The target is polyhydroxyalkanoic acid synthase from Planctomycetota.

Target sequence: MPAFKTEVPHSLGKDAATQRLKDFLDRIAEHYKDQISHLEGDWDENVLTFSLTTYGFTITGKLTVEEDAARVEGQLPLAAVAFRGRIEQSIADELRQELERPA

Starting minibinder sequence: NDSAAQEAASHLAFFRLLHILGQANYHARIAALRRRRRRAEEEGEEEEAEEAEEEEEEVRRAFRRFERRQQRRLRRFLRELREQQQQQ

Backbone model:
């Protein structure tokens, strides 16, 4: 299956960034649940393994929170490969906005 | 205010991701129907080619409805943000 990946820097440190992203993803899942068919996420310390299904497509992957960056790696359906770059940029924008938000 | 604005930007970025995934789904469905029509034309299957063309038209209408719905959702979200800012 086609891969995607992106990386976003931050200055929060691993623990603070991890907690912020945990809180953010809970809010997003609740706010957009009418557009999401299925969402699973399992945190193991600073690593989230996730699966998102919306509009008939399933995206899976891992989000790894490091001391100075957050990385997402995952898989797309073959039919979505033409949109890989836009998907990567949207995920990067989302992470950047949340990790740059004042405490 | 800066925190509220950046929270809104995070929501808009996620809205864009969902929008992009919907666009990808419709494009994939249209591409598949175009391949089906081409195959049917190459094989002389006139009825099958016409059916694929009609299905493609239906999917394209559904895509236009999807785009209008996403625009309404975005406008509603932006209006709610402006109203919250005016109450402060």
């Amino acid at each position: 299956m086609p891969a995607f990946k992106t990386e976003v820097p931050h200055s929060l440190g691993k623990d603070a960034a991890t907690q912020r992203l945990k809180d953010f993803l809970d809010r997003i899942a609740e706010h957009y649940k009418d557009q999401i068919s299925h969402l699973e996420g399992d945190w193991d310390e600073n690593v989230l393994t996730f699966s998102l299904t919306t509009y008939g497509f399933t995206i899976t992957g891992k989000l790894t929170v490091e001391e100075d960056a957050a990385r997402v790696e995952g898989q797309l359906p073959l039919a979505a490969v033409a949109f890989r770059g836009r998907i990567e940029q949207s995920i990067a924008d989302e992470l950047r906005q949340e990790l740059e938000r004042p405490a | 205010n800066d925190s509220a604005a950046q929270e809104a930007a995070s929501h808009l970025a996620f809205f864009r991701l969902l929008h992009i995934l919907g666009q990808a789904n419709y494009h994939a469905r249209i591409a598949a129907l175009r391949r089906r029509r081409r195959r049917a034309e190459e094989e002389g299957e006139e009825e099958e080619a016409e059916e694929a063309e009609e299905e493609e038209e239906e999917v394209r209408r559904a895509f236009r409805r999807f785009e209008r719905r996403q625009q309404r959702r975005l406008r509603r979200f932006l209006r709610e943000l402006r109203e919250q800012q005016q109450q402060q």

Every structure and every effect on binding described here is a computational prediction rather than a measurement.

## Step 1: Ala24Ile

The change Ala24Ile, in the binder's first helix, gives a large predicted loss relative to the starting design, which serves as the parent until a variant improves on it. Ala24 fits against target Phe57, Ala80 and Phe83, whereas the isoleucine variant cannot be placed reliably on the target. A β-branched side chain is probably too bulky for a space that suits a methyl group. Alanine is retained.

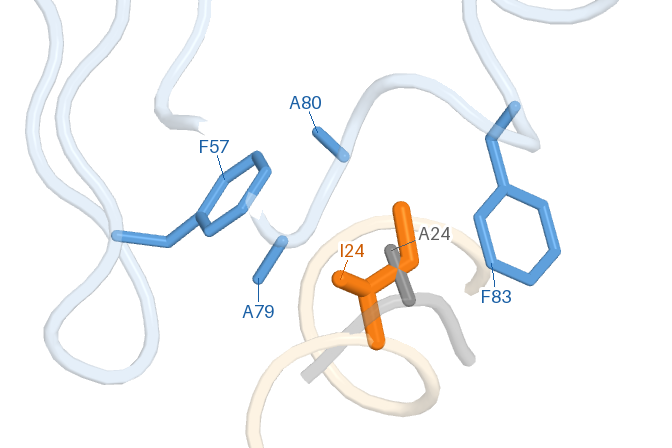
Ala24Ile beside target Phe57, Ala79, Ala80 and Phe83, with the old side chain in gray, the new one in orange and target residues in blue. Only one of the repeated predictions is pictured each time, with dashes for its possible hydrogen bonds; some don't hold up in repeat predictions, and the text doesn't count them.

## Step 2: Phe66Gly

In the binder's second helix, Phe66Gly is predicted to destabilize the complex. The parent's ring rests on Tyr55 in a target loop, and without it the binding arrangement becomes uncertain. Glycine both removes an aromatic contact and tends to weaken helices, so either effect could be responsible. The parent is unchanged.

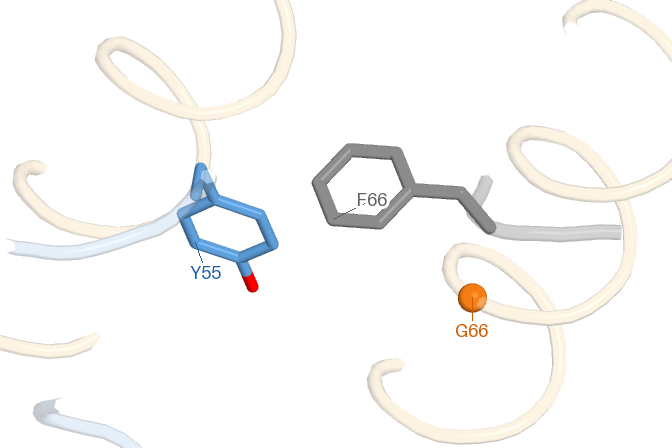
Phe66Gly next to target Tyr55.

## Step 3: Phe14His and Gln70His

Phe14His and Gln70His alter one position in each binder helix, and their joint predicted effect is negative. In the parent, Phe14 lies among target Ile28, Tyr32, Ile36 and Glu94, while Gln70 hydrogen-bonds to target Gln35. No dependable model of the new complex emerges. A polar imidazole may be a poor match for the largely hydrophobic surroundings of position 14, but the two changes cannot be separated, and both are discarded.

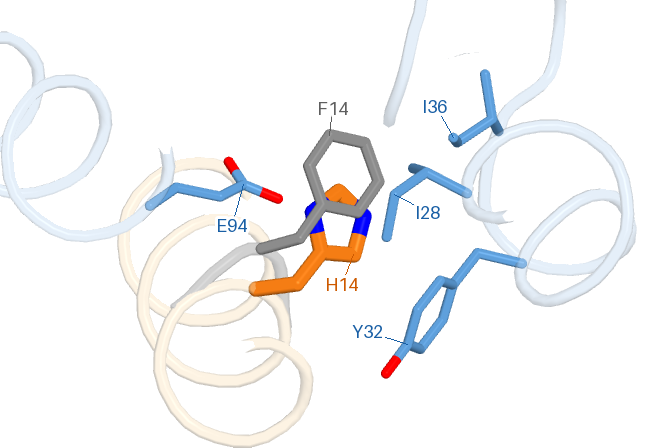
Phe14His among target Ile28, Tyr32, Ile36 and Glu94.

## Step 4: Ser3Ile and Leu18Tyr

Combining Ser3Ile and Leu18Tyr in the first helix produces a predicted loss. Binder Ser3 only grazes target Arg101 and Pro102, whereas Leu18 sits against target Tyr32, Gln35 and Thr54. Crowding by the larger tyrosine is a plausible cause, although the variant's position on the target is unresolved and a contribution from Ser3Ile cannot be excluded. Neither change is kept.

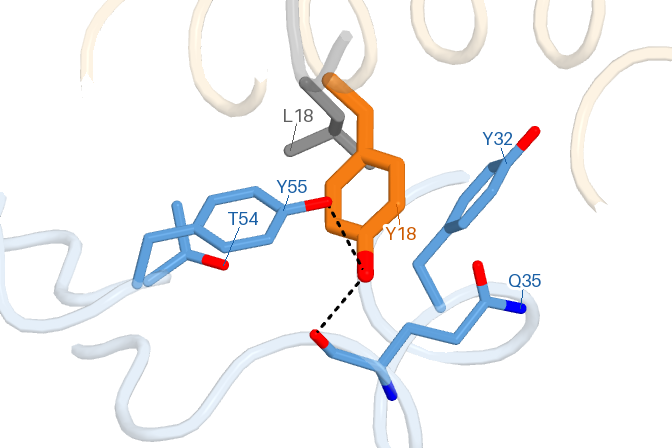
Leu18Tyr with target Tyr32, Gln35, Thr54 and Tyr55.

## Step 5: Leu17Phe

Leu17Phe, in the binder's first helix, is predicted to stabilize the complex. Leucine contacts Ser90 and Ile91 on a target helix. Phenylalanine preserves both contacts and also reaches Leu52 on a target strand, which suggests that the ring fills hydrophobic space left open by the shorter side chain. This variant becomes the parent.

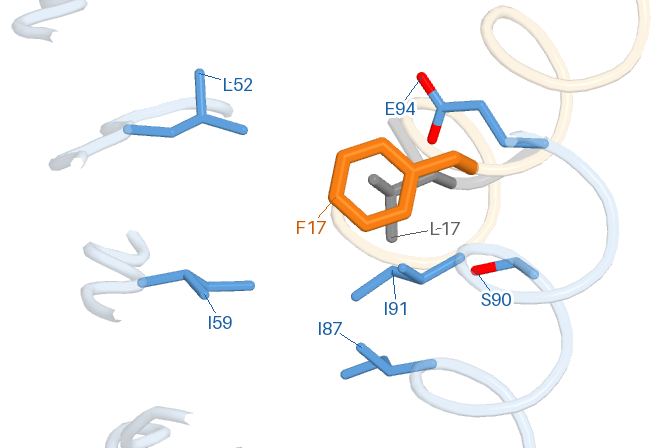
Leu17Phe surrounded by target Leu52, Ile59, Ile87, Ser90, Ile91 and Glu94.

## Step 6: Ser10Asp

The predicted effect of Ser10Asp, earlier in the same helix, is negative. Binder Ser10 touches target Phe24 and hydrogen-bonds to target Glu98. Aspartate keeps the Phe24 contact and forms a salt bridge with target Arg27, but it brings a negative charge close to Glu98, and binder Glu7 loses its own bridge to Arg27. The new ion pair thus seems merely to replace an existing one, while a hydrogen bond gives way to repulsion. Serine stays.

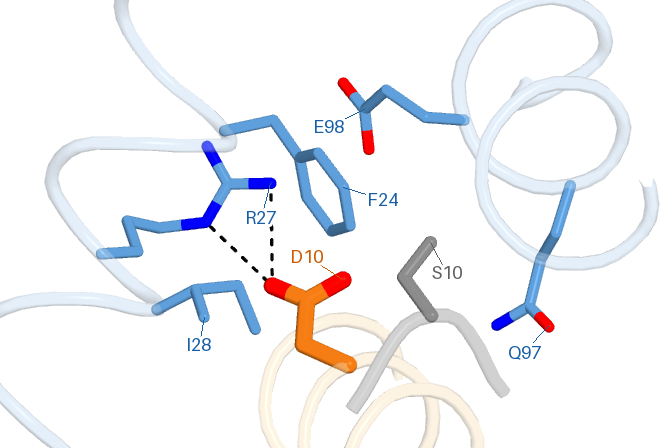
Ser10Asp near target Phe24, Arg27 and Glu98.

## Step 7: Phe15Met

A predicted gain follows from Phe15Met in the first helix. Both side chains lie against target Tyr32, so the differences appear elsewhere. Binder His11 gains packing and a further hydrogen bond with Tyr32 while losing contact with target Ile28. Binder Gln23 comes to rest on target Phe83, and binder Gln70 loses its hydrogen bond to target Gln35. The flexible methionine may let His11 settle more closely around the tyrosine. Met15 joins Phe17 in the parent.

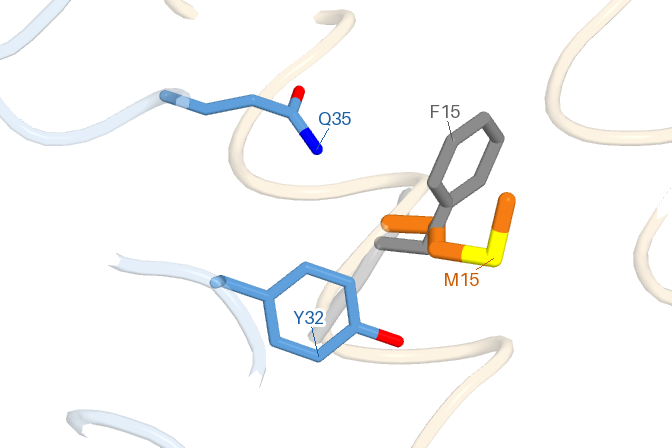
Phe15Met beside target Tyr32 and Gln35.

## Step 8: Ala13Arg and His19Arg

Together, Ala13Arg and His19Arg in the first helix are predicted to destabilize the complex strongly. Binder Ala13 lies against target Glu94; arginine forms a salt bridge with that residue and touches target Asp93 and Gln97. Position 19 makes no lasting contact in either form. Nearby, however, binder Glu7, Ala9 and Ser10 lose their respective interactions with target Arg27, Gln97 and Glu98. The long side chain at position 13 may disturb this stretch of the interface, though the pair alone cannot establish that. Both changes are dropped.

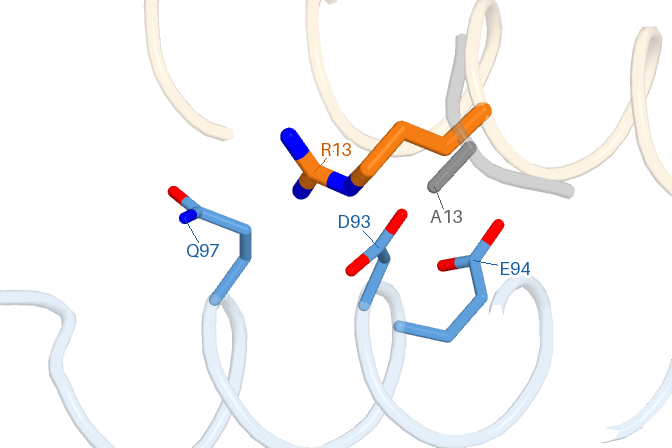
Ala13Arg facing target Asp93, Glu94 and Gln97.

## Step 9: His11Trp and Ala24Gly

The first-helix changes His11Trp and Ala24Gly bring a large predicted loss. In the parent, His11 contacts target His31 and Tyr32 and hydrogen-bonds to the latter, while Ala24 meets target Phe57 and Phe83. The variant adopts no well-defined binding mode. Tryptophan may be unable to reproduce the histidine's hydrogen-bond geometry, and glycine gives up both a packing methyl group and helix stability. Either could explain the result, and the parent stands.

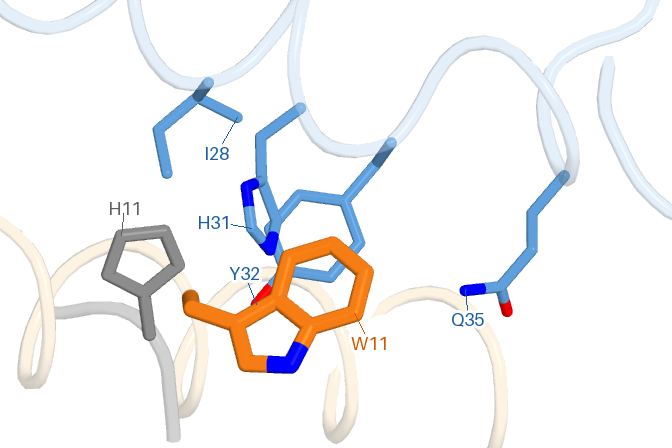
His11Trp, with the variant laid onto the parent's pose, near target Ile28, His31, Tyr32 and Gln35.

## Step 10: Gln6Arg

Near the binder's N-terminus, Gln6Arg has an essentially neutral predicted effect. Arginine maintains the glutamine's contacts with target Arg101 and Pro102, and adds a hydrogen bond to target Gln97 and a salt bridge with target Glu100. These additions do not explain the lack of improvement; possibly the cost of desolvating and ordering a long side chain at the interface edge cancels them. The parent keeps Gln6.

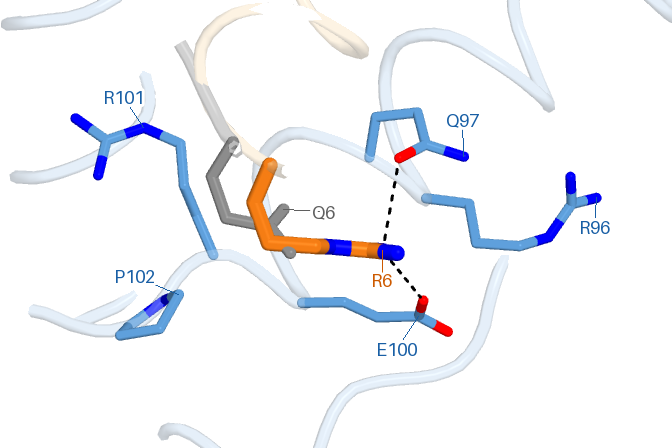
Gln6Arg with target Arg96, Gln97, Glu100, Arg101 and Pro102.

## Step 11: Ala13Arg

On its own, Ala13Arg has a strongly negative predicted effect. The arginine again bridges to target Glu94 and spreads onto Asp93 and Gln97, while binder Ala9 loses contact with target Gln97, Ser10 its hydrogen bond to target Glu98, and His11 its packing against target Tyr32. This change is therefore sufficient for a loss like that in step 8. Alanine, which is retained, probably allows a close approach of the helices that matters more than charge pairing.

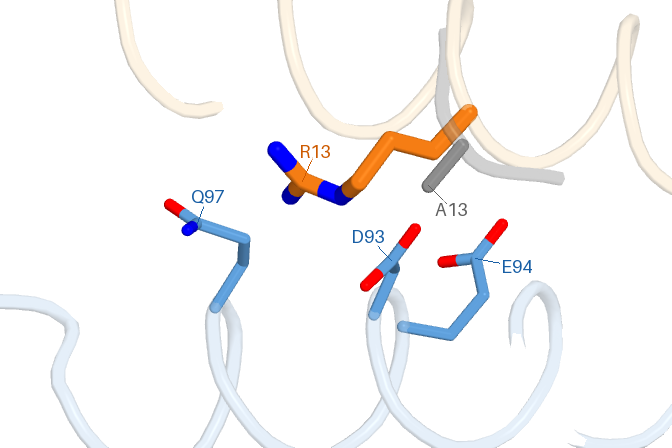
The single change Ala13Arg against target Asp93, Glu94 and Gln97.

## Step 12: Ser10Asp

Applied to the parent that now carries Met15, Ser10Asp gives a large predicted loss. Aspartate touches target Phe24, but replaces the hydrogen bond to target Glu98 with a close approach of like charges, this time with no compensating salt bridge. Binder Glu7 and Arg16 also lose their bridges to target Arg27 and Asp93, and binder Ala9 separates from target Gln97. Local repulsion appears to loosen several turns of the helix from the target, and the change is rejected.

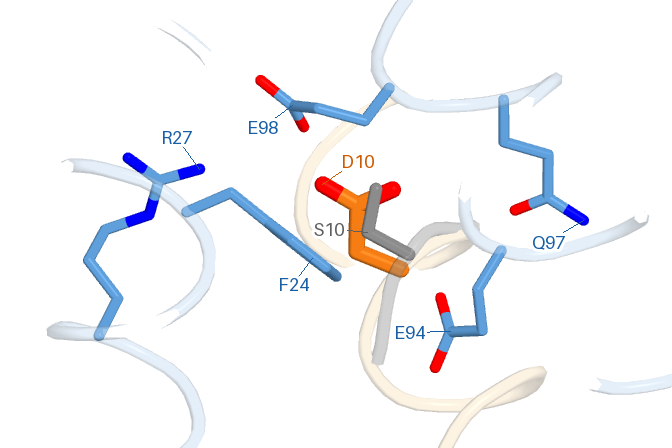
Ser10Asp among target Phe24, Arg27, Glu94, Gln97 and Glu98.

## Step 13: Arg16His and Leu21Ile

Arg16His and Leu21Ile, both in the first helix, are jointly predicted to stabilize the complex. Histidine gives up the arginine's salt bridge with target Asp93 and finds no steady partner. Isoleucine preserves the leucine's contacts with target Thr54, Ile59 and Ile87 and adds target Phe57. A better hydrophobic fit at position 21 is a reasonable interpretation, but neither change is tested alone. The result does suggest that the Asp93 bridge is dispensable in this setting. Both changes pass into the parent.

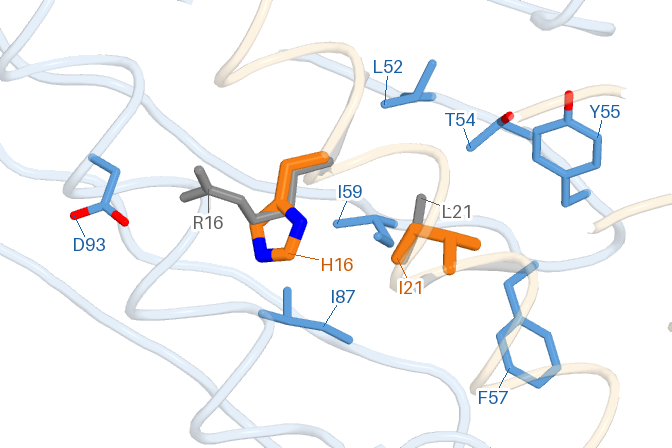
Leu21Ile and Arg16His with target Thr54, Phe57, Ile59, Ile87 and Asp93.

## Step 14: Ser10Asp

With His16 and Ile21 in place, Ser10Asp is predicted to destabilize the complex markedly. Aspartate contacts target Phe24 and pairs with target Arg27, yet again sits close to Glu98, the serine's hydrogen-bond partner. Binder Gln6 gains a hydrogen bond to the backbone of target Gln97, but binder Ala9 loses contact with that residue and binder Phe14 loses its backbone hydrogen bond to target Glu94. The like-charge pairing recurs in each parent, making it the likeliest cause. Ser10 is retained.

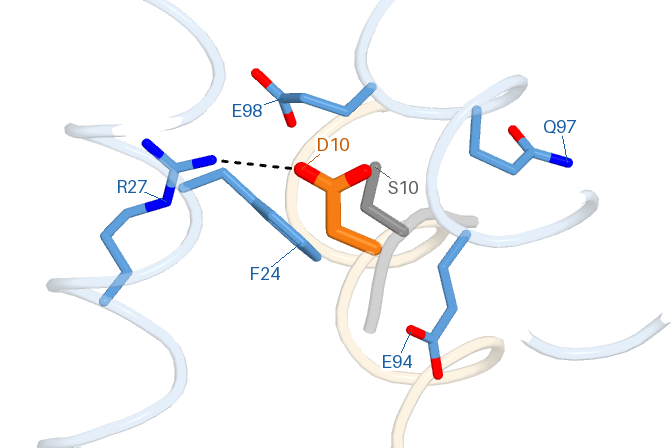
Ser10Asp alongside target Phe24, Arg27, Glu94, Gln97 and Glu98.

## Step 15: Ser10Asp and Ala13Arg

When Ser10Asp and Ala13Arg are combined, about one helical turn apart, the predicted effect is strongly negative. Asp10 bridges to target Arg27 but remains near Glu98, and Arg13 lies on target Asp93 and Gln97 in place of the alanine's contact with Glu94. Binder Gln6, Glu7 and Ala9 lose interactions with target Pro102, Arg27 and Gln97, respectively. Although their charges cancel, the two changes do not rescue each other, and neither is adopted.

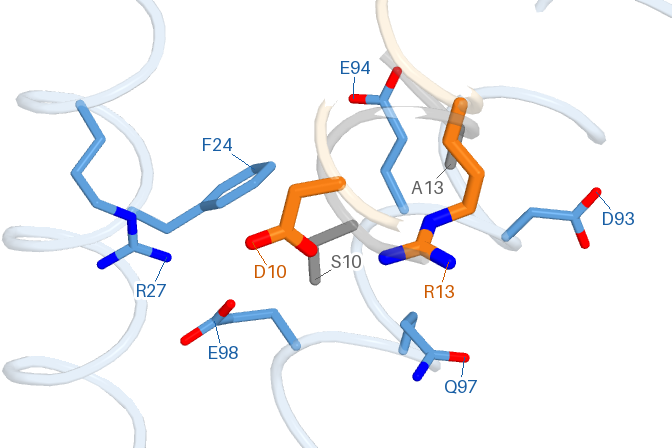
Ser10Asp and Ala13Arg facing target Phe24, Arg27, Asp93, Glu94, Gln97 and Glu98.

## Step 16: Phe17Asp and Asn25Gln

Phe17Asp and Asn25Gln, in the first helix, result in a large predicted loss. In the parent, Phe17 is set among target Leu52, Ile59, Ser90 and Ile91, and Asn25 touches target Phe57. The variant cannot be positioned with confidence. Placing a carboxylate in a mostly hydrophobic pocket is probably costly, in keeping with step 5, although the share of Asn25Gln is unknown. The parent is kept.

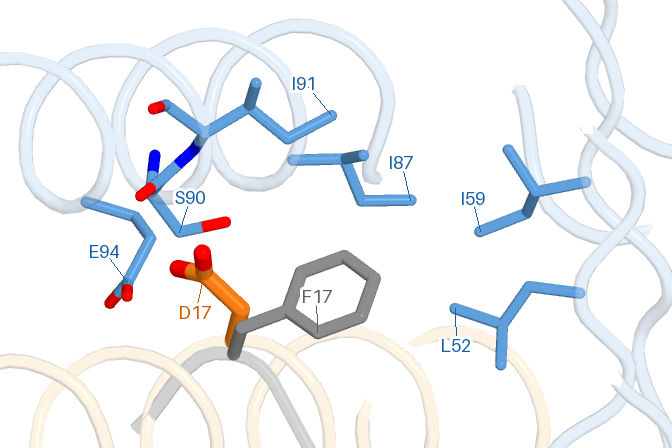
Phe17Asp, with the variant laid onto the parent's pose, among target Leu52, Ile59, Ile87, Ser90 and Ile91.

## The resulting design and the target's preferences

The best design is the parent formed in step 13, which carries Phe15Met, Arg16His, Leu17Phe and Leu21Ile. It shows a large predicted gain over the starting design, and its interface is modelled with confidence.

Final sequence: NDSAAQEAASHLAFMHFLHIIGQANYHARIAALRRRRRRAEEEGEEEEAEEAEEEEEEVRRAFRRFERRQQRRLRRFLRELREQQQQQ

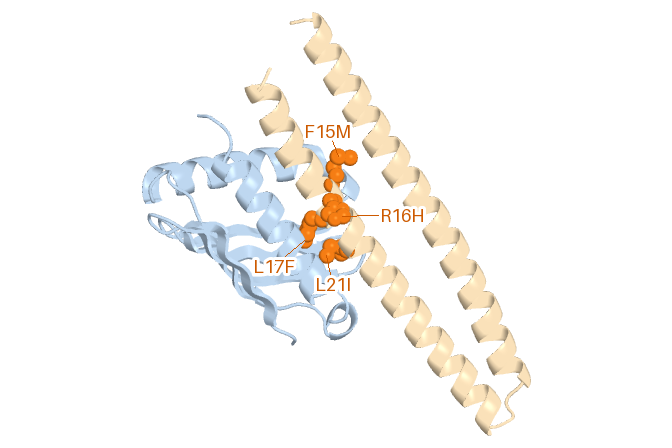
The whole final complex, with the target in pale blue, the binder in pale orange and the side chains that differ from the start as orange spheres.

The predictions favor a binder whose first helix presents a closely fitted hydrophobic face. Phenylalanine at position 17 reaches target Leu52, Ile59 and Ile91, and isoleucine at 21, introduced together with His16, meets target Phe57, Ile59 and Ile87. Around target Tyr32, methionine is preferred to phenylalanine at 15, alongside binder His11, Phe14 and Leu18; replacements of these three fare worse, though only paired changes test them. The second helix contributes the aromatic Phe66 against target Tyr55, with binder Gln70 and Arg73 hydrogen-bonding to target Gln35 and Tyr55.

Where the chains approach closely, the predictions favor small residues: a hydrogen-bonding serine at binder position 10 and alanine at 13 and 24. They disfavor aspartate beside target Glu98, arginine at 13, isoleucine at 24, glycine at 66 and, probably, a charge in the pocket occupied by Phe17. None of the salt bridges introduced at positions 6, 10 and 13 yields a predicted gain, so this target appears to reward fitted hydrophobic packing more than added charge pairs.